Researcher: The starting design is an 88-residue minibinder: MKEKEKKLLERFFKIFGALPGPEDEEEAYKVYESFKEGMSKEEVKKFYKKYGKNYDFEDIDELADLIVKNFNKLKKYFEEAEKEVDNQ

Its target is an anti-anti-sigma factor from Gammaproteobacteria: MIELHRNGQRLAIAGELTIYHAAEVHAALVPLYAETELDIDLSGVSEFDTSGVQVLLLAKREMAQAGHALRLSGHSQAVLDVFALLELGGLFGDPQLLPAGGAPA

A model of the two together, with the target as the first chain:
């Protein structure tokens, strides 16, 4: 399923950031666009698809338009797989963190 | 619809964040086959309008650009997936 844990300017997402939950995650992010900085921790994301990509792309655009900082961190393997297929690392500009013991391909 | 085709369709929609209805599986598989030949940006946007559930997201244009830009990587991914399913 999906769990969202906010602590200040950080939102941790755990579970399936997919078509089944993207609208819920989007709704949770909208009020956070007002934060001058927002860190989205993706380390708990067990499944990820292009609906999740849309959520993150919109958040990135909205924060940028407000002059606010958005940072993605902790990319799980599920997130990294999709990010590699669509070359999203450069687009978001965040350093990609691999799971422990991972190596770049 | 064959079991192999159902597995491939599941992988396709898992990546693209879209859900066919049960009555639409054969049509959705034709869409998957057409995707392997290449889809224009407008065709990708039509795909999401038909099969997507992200009604609150209006910025499908950038996602469609990313899919078109990375078509060859996506095609290779699904060709490899077809080989994996054949080995089951």
């Amino acid at each position: 399923m999906i769990e969202l844990h906010r602590n200040g300017q950080r939102l941790a997402i755990a579970g399936e950031l997919t078509i089944y939950h993207a609208a819920e995650v989007h709704a949770a992010l909208v009020p956070l666009y007002a934060e001058t900085e927002l860190d989205i921790d993706l380390s708990g994301v067990s499944e990820f698809d292009t609906s999740g990509v849309q959520v993150l792309l919109l958040a990135k655009r909205e924060m940028a338009q407000a002059g606010h900082a958005l940072r993605l961190s902790g990319h799980s393997q599920a997130v990294l797989d999709v990010f590699a297929l669509l070359e999203l690392g450069g687009l978001f500009g965040d350093p990609q963190l691999l799971p422990a013991g991972g190596a770049p391909a | 619809m064959k079991e192999k085709e159902k597995k491939l369709l599941e992988r396709f929609f898992k990546i693209f964040g879209a859900l066919p209805g049960p009555e639409d599986e054969e049509e959705a598989y034709k869409v998957y086959e057409s995707f392997k030949e290449g889809m224009s940006k407008e065709e990708v946007k039509k795909f999401y309008k038909k099969y997507g559930k992200n009604y609150d997201f209006e910025d499908i244009d950038e996602l469609a650009d990313l899919i078109v830009k990375n078509f060859n990587k996506l095609k290779k991914y699904f060709e490899e997936a077809e080989k994996e399913v054949d080995n089951q």

How does the binder sit?

Modeller: All structures and binding outcomes here are computed, not measured. The backbone of binder residues 15 to 17 hydrogen-bonds to target Thr50 and Ser51. Along the binder's fourth helix, Leu63 rests against target Thr50 and Gln54, while Leu66, Asn70, Leu74 and Tyr77 cover the target's leucine-rich stretch from Leu85 to Leu91.

Researcher: Does the Ile15Leu, Leu63Phe mutant retain, exceed or fall short of the starting design's binding?

Modeller: It is predicted to fall short. Leu15 keeps its backbone bonds and adds packing against target Thr50 and Leu85, while Phe63 also reaches target Val53. These gains don't explain the decline.

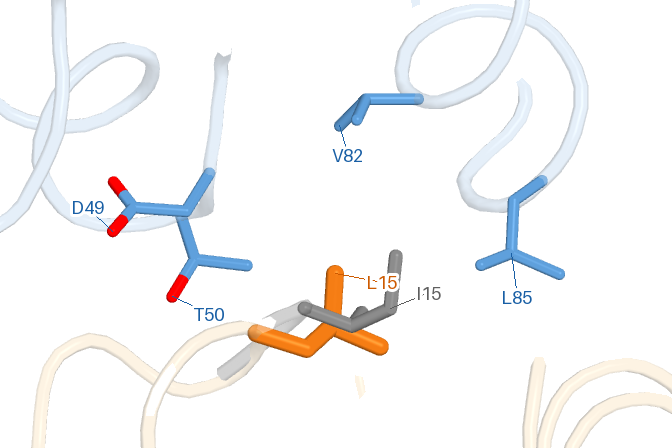
Ile15Leu, with the old side chain gray, the new one orange, and target Asp49, Thr50, Val82 and Leu85 blue. Only one of the repeated predictions is pictured each time, with dashes for its possible hydrogen bonds; the text goes by what most predictions agree on, which may be fewer bonds.

Researcher: Is Phe16His with Leu66Tyr beneficial, detrimental or neutral?

Modeller: Strongly detrimental, in the prediction, with no reliable placement. Phe16 bonds to target Thr50 through its backbone, and Leu66 meets target Leu88 and Leu91. That greasy patch may not accommodate a larger, more polar tyrosine.

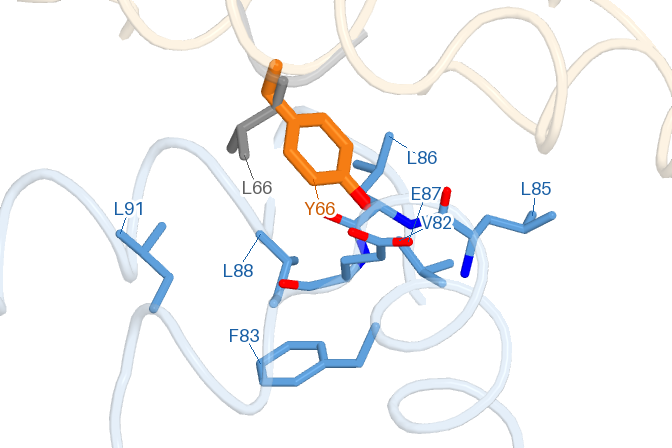
Leu66Tyr, overlaid on the earlier pose, near target Leu86, Leu88 and Leu91.

Researcher: Would you estimate that Ile15Gly with Gly17Asp strengthens, weakens or preserves binding?

Modeller: Weakens it greatly, by this estimate, and the pose becomes uncertain. Glycine may loosen the binder's first helix, while aspartate may crowd the backbone bond to target Ser51.

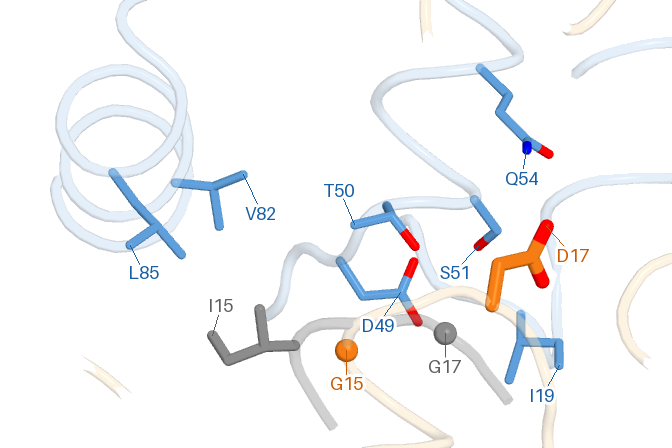
Ile15Gly and Gly17Asp near target Asp49, Thr50 and Ser51.

Researcher: How does Leu63Lys with Leu66Val compare with the start?

Modeller: Its predicted binding falls far short, without a dependable pose. Lysine may bury a charge against target Thr50 and Gln54, and valine may be too short for target Leu88 and Leu91.

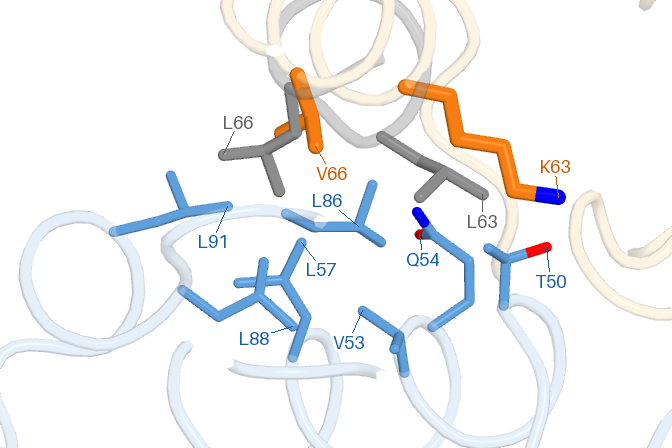
Leu63Lys and Leu66Val near target Thr50, Gln54 and Leu88.

Researcher: Which label fits Ile15Leu with Ile60Thr?

Modeller: Beneficial, as modelled, so this becomes the working design. Leu15 keeps its bonds to target Thr50 and adds hydrophobic contact with target Leu85. Position 60 only grazes target Gln54 either way. Elsewhere, binder Tyr55 gains a bond to target Ser51, while binder Asp59 loses its salt bridge to target Arg61. Phe63 now looks the likelier problem in the first mutant.

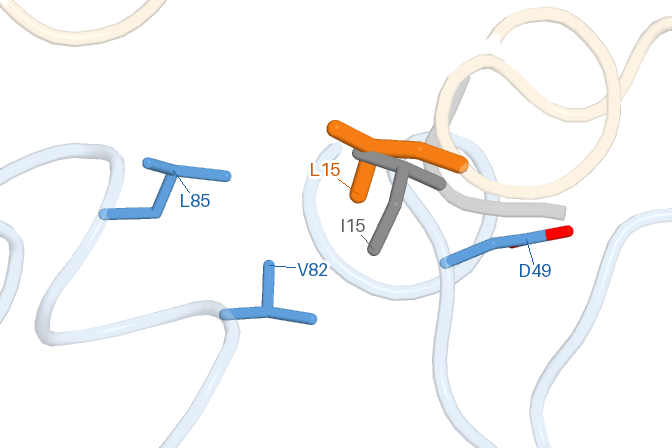
Ile15Leu beside target Asp49, Val82 and Leu85.

Researcher: What is your estimate for Leu63Thr with Lys73Phe?

Modeller: Much weaker predicted binding, in a different pose. Thr63 loses leucine's packing against target Thr50, Val53 and Gln54. Phe73 meets target Gln54 and Leu86 but gives up the salt bridge to target Glu87 and the bond to target Ala84, which may help orient the helix.

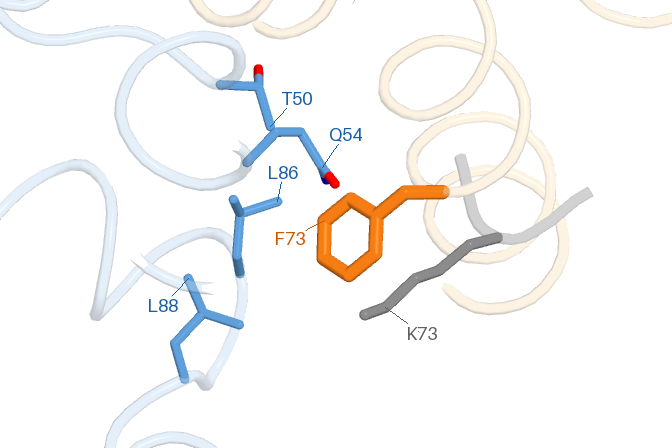
Lys73Phe near target Gln54 and Leu86, with the old binder overlaid on the new pose.

Researcher: Does Asp59Asn with Glu62Tyr match, exceed or fall short of the working design?

Modeller: It falls short in the prediction. Asn59 adds contact with target Leu57, and Tyr62 with target Leu91. Possibly outweighing this, binder Tyr55 loses its bond to target Ser51, and packing against target Val53 and Val55 thins.

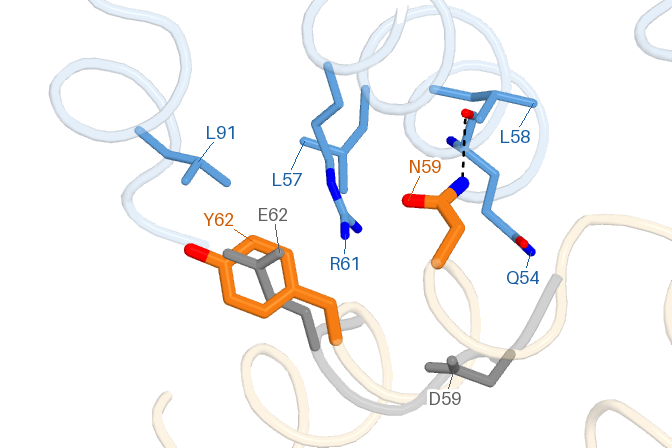
Asp59Asn and Glu62Tyr near target Leu57 and Leu91, with the old binder overlaid on the new pose.

Researcher: How would you label Phe16Met with Leu66Ile?

Modeller: Beneficial, by prediction, and both substitutions carry forward. Met16 preserves the backbone bond to target Thr50. Ile66 keeps target Leu57 and Leu88 and adds target Leu86, suggesting a better hydrophobic fit, though either substitution could be responsible.

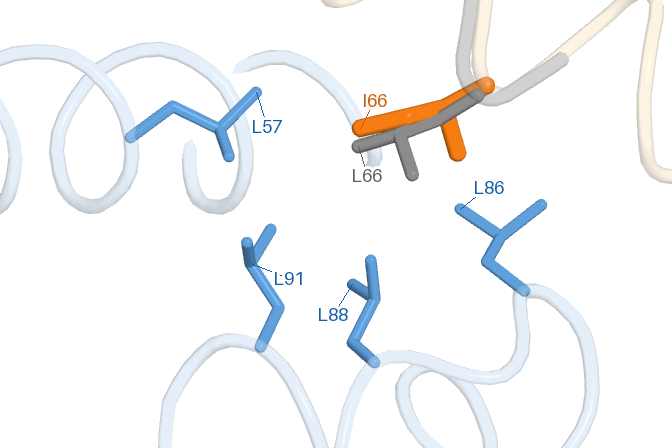
Leu66Ile among target Leu57, Leu86, Leu88 and Leu91.

Researcher: Would Phe57Leu with Ile66Trp strengthen, weaken or preserve binding?

Modeller: Weaken it sharply, by this estimate, leaving no trustworthy pose. Leucine offers less surface than Phe57 spreads over target His26, Gln54, Val55 and Leu58, and tryptophan may overfill Ile66's place among the target's leucines.

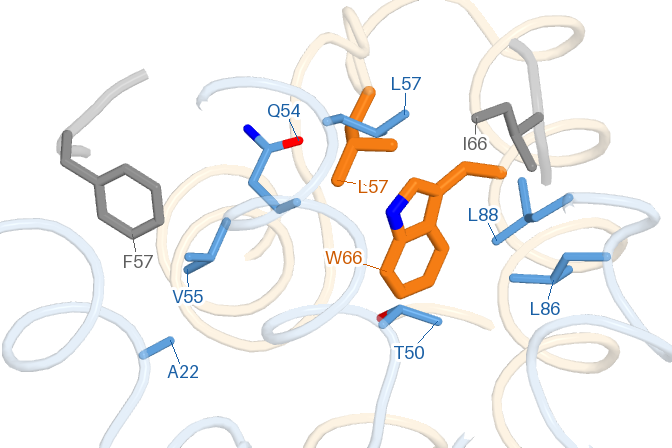
Ile66Trp and Phe57Leu, overlaid on the earlier pose, near target Val55, Leu57 and Leu86.

Researcher: How does Gly17Ser with Pro20Val compare with the working design?

Modeller: It is predicted to fall far short, and its placement is unresolved. Gly17 only brushes the target around Ser51, as Pro20 does target Tyr20, so their value may lie in shaping the binder's loop.

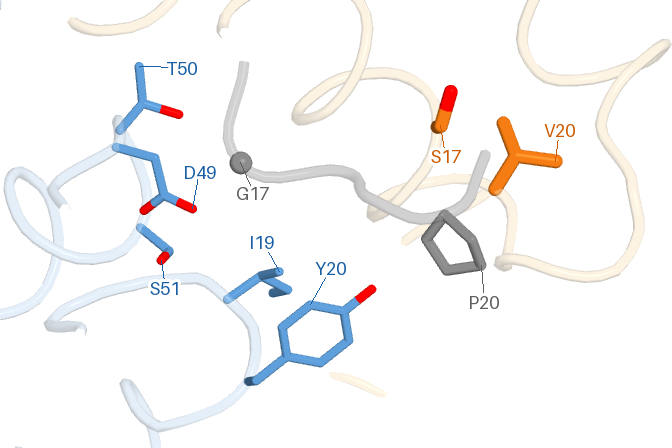
Gly17Ser and Pro20Val, overlaid on the earlier pose, near target Tyr20 and Ser51.

Researcher: Choose a label for Leu15Pro with Thr60Ile.

Modeller: Highly detrimental, as computed. Pro15 keeps the backbone bond to target Thr50 but loses target Leu85, and proline may distort the helix. Position 60 remains marginal, while binder Tyr55 loses its bonds to target Thr50 and Ser51.

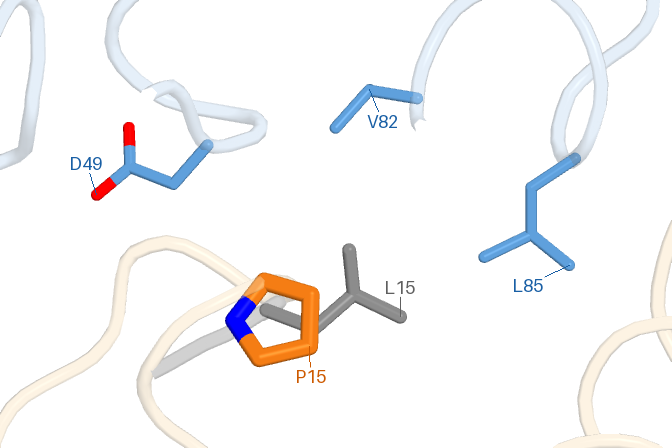
Leu15Pro beside target Asp49, Val82 and Leu85.

Researcher: What do you expect from Phe57Leu with Leu63Ala?

Modeller: Much weaker binding, by this estimate. Binder Leu57 no longer reaches target His26 or Val55, and Ala63 loses target Thr50. The smaller side chains probably leave the interface underfilled.

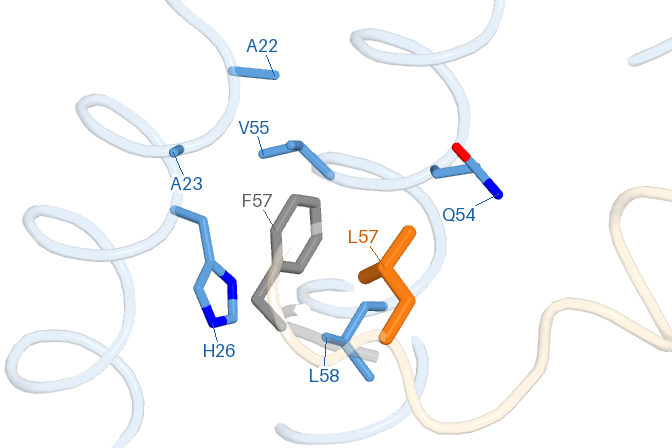
Phe57Leu near target His26, Gln54, Val55 and Leu58.

Researcher: Does Leu15Asn with Tyr48Gln retain, exceed or fall short of the working design's binding?

Modeller: It falls far short in the prediction, with no convincing pose. Polar asparagine seems a poor partner for target Leu85, and glutamine may be too short to reproduce Tyr48's hydrogen bond to target Thr50.

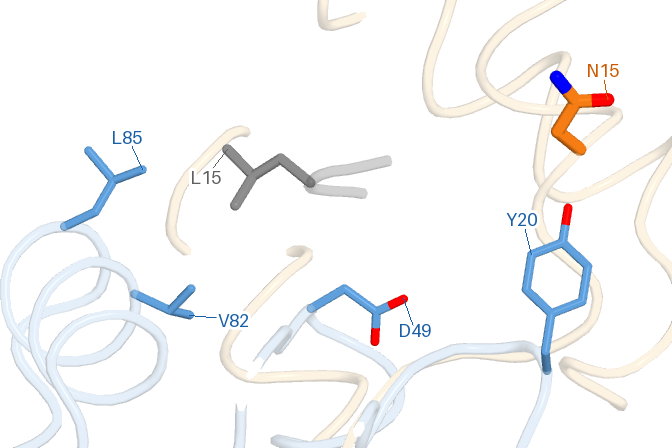
Leu15Asn, overlaid on the earlier pose, near target Val82 and Leu85.

Researcher: Is Met16Gln with Tyr77Trp beneficial, detrimental or neutral?

Modeller: Strongly detrimental, as modelled. Gln16 still bonds to target Thr50 and Trp77 still meets target Leu85, so their own contacts don't explain it. Binder Tyr55 does lose two hydrogen bonds.

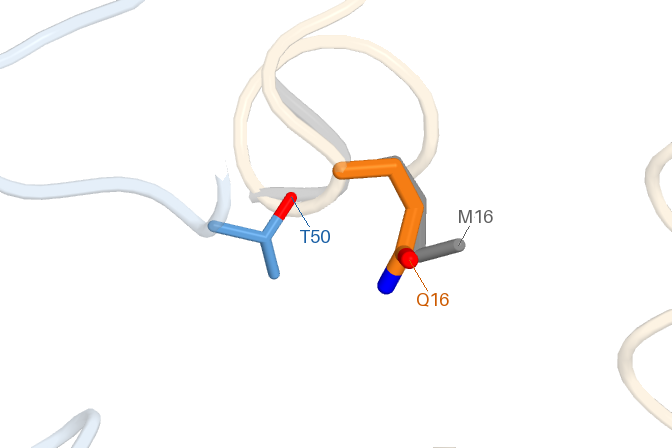
Met16Gln beside target Thr50.

Researcher: What is your best estimate for Tyr55Ala with Leu63Thr?

Modeller: Predicted binding weakens. Ala55 gives up tyrosine's packing against target Ile19 and its bonds to target Thr50 and Ser51. Thr63 trades leucine's packing for a hydrogen bond to target Gln54, apparently too little compensation.

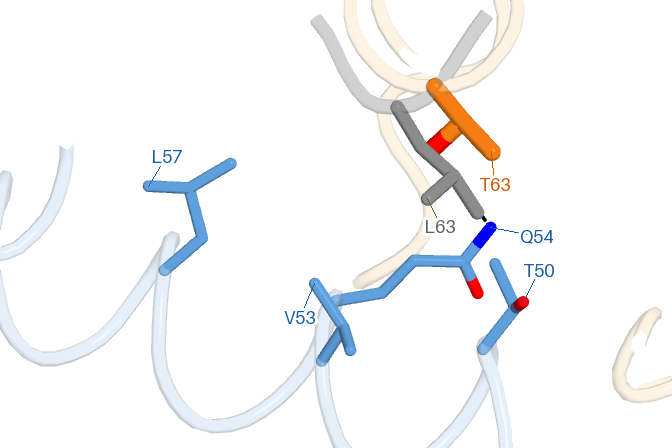
Leu63Thr near target Thr50, Val53 and Gln54.

Researcher: Where does Pro22Glu with Asp59Ile stand against the working design?

Modeller: It exceeds it in predicted binding, and both substitutions are kept. Position 22 has no lasting target contact either way. Asp59 offered a backbone bond to target Gln54, whereas Ile59 nestles against target Gln54, Leu57, Leu58 and Arg61. A hydrophobic side chain plausibly suits those leucines, though its effect isn't isolated.

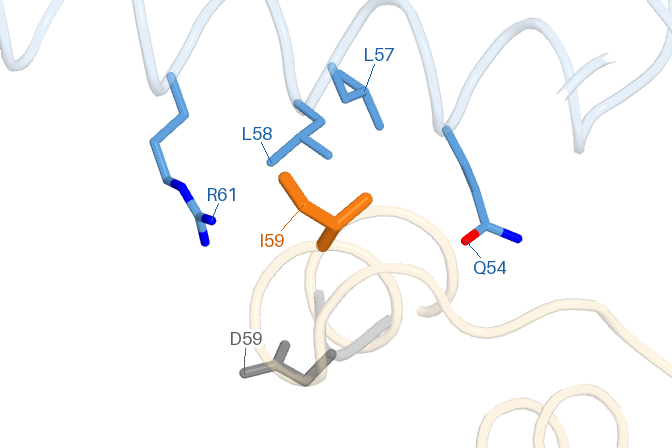
Asp59Ile near target Leu57, Leu58 and Arg61, with the old binder overlaid on the new pose.

Researcher: Which label suits Leu19Ala with Asn70Tyr?

Modeller: Very detrimental, by prediction. Ala19 loses hold of target Ile19 and Tyr20. Tyr70 lies against target Leu85 and Leu86 but lacks asparagine's hydrogen bond to the latter's backbone. Either loss could matter.

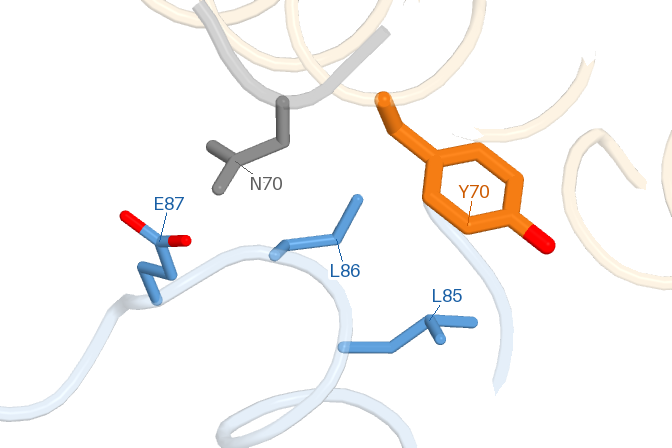
Asn70Tyr beside target Leu85, Leu86 and Glu87.

Researcher: Does Gly17Arg with Glu62Asp strengthen, weaken or preserve binding?

Modeller: Weakens it greatly, by this estimate. Arg17 adds packing, but a side-chain bond to target Ser51 replaces glycine's backbone bond, perhaps straining the loop. The shorter Asp62 loses target Leu57.

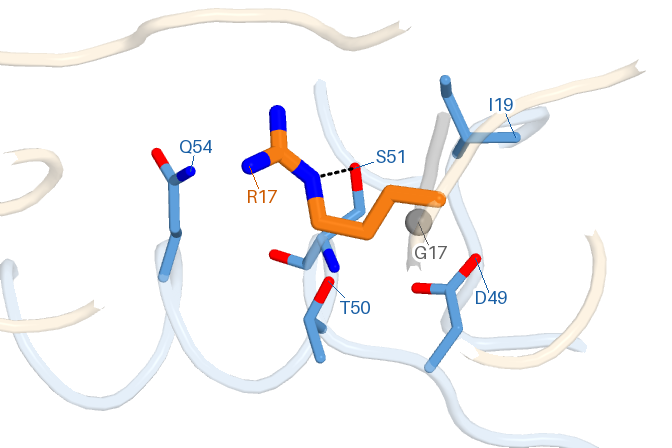
Gly17Arg near target Ile19, Thr50 and Ser51.

Researcher: How does Glu58Tyr with Leu74Met measure up to the working design?

Modeller: It is predicted to fall far short. Met74 keeps leucine's contacts with target Leu85 and Leu86, but uncharged Tyr58 loses the salt bridge to target Arg61, a plausible contributor.

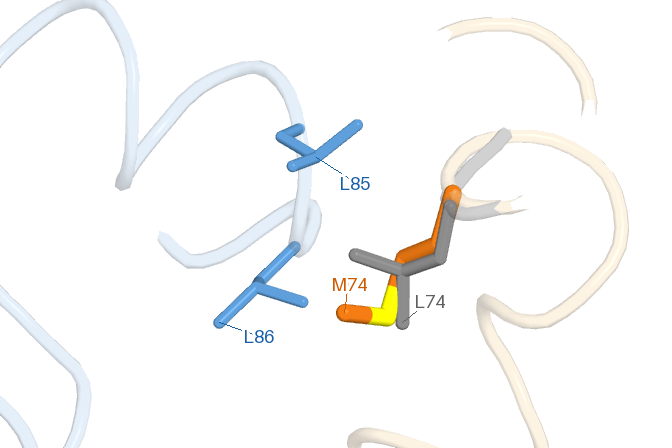
Leu74Met beside target Leu85 and Leu86.

Researcher: Which design is best overall?

Modeller: The one carrying Ile15Leu, Phe16Met, Pro22Glu, Asp59Ile, Ile60Thr and Leu66Ile. Its interface is confidently modelled, and it is predicted to bind far better than the start: MKEKEKKLLERFFKLMGALPGEEDEEEAYKVYESFKEGMSKEEVKKFYKKYGKNYDFEITDELADIIVKNFNKLKKYFEEAEKEVDNQ

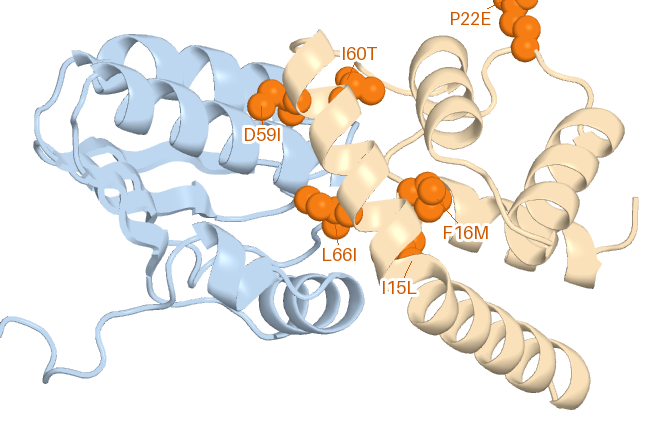
The final complex, with the target pale blue, the binder pale orange and side chains that differ from the start as orange spheres.

Researcher: What does this target want from a binder?

Modeller: Substitutions came in pairs, so single-position preferences are inferences. The predictions favor medium-sized hydrophobic side chains: binder Leu15 against target Leu85, Ile59 against target Leu57 and Leu58, Leu63 against target Thr50 and Gln54, and Ile66 among target Leu57, Leu86 and Leu88.

They also favor backbone bonds from binder residues 15 to 17 to target Thr50 and Ser51, with methionine at 16, glycine at 17 and binder Leu19 packing nearby. Polar partners complete the interface: binder Glu58 for target Arg61, Asn70 for the backbone of target Leu86, and Lys73 for target Glu87.

In the binder, the predictions argue against aromatics at 63 or 66, small or polar residues at 15 or 63, proline at 15, and replacing Gly17. Extra contacts alone do not ensure better predicted binding.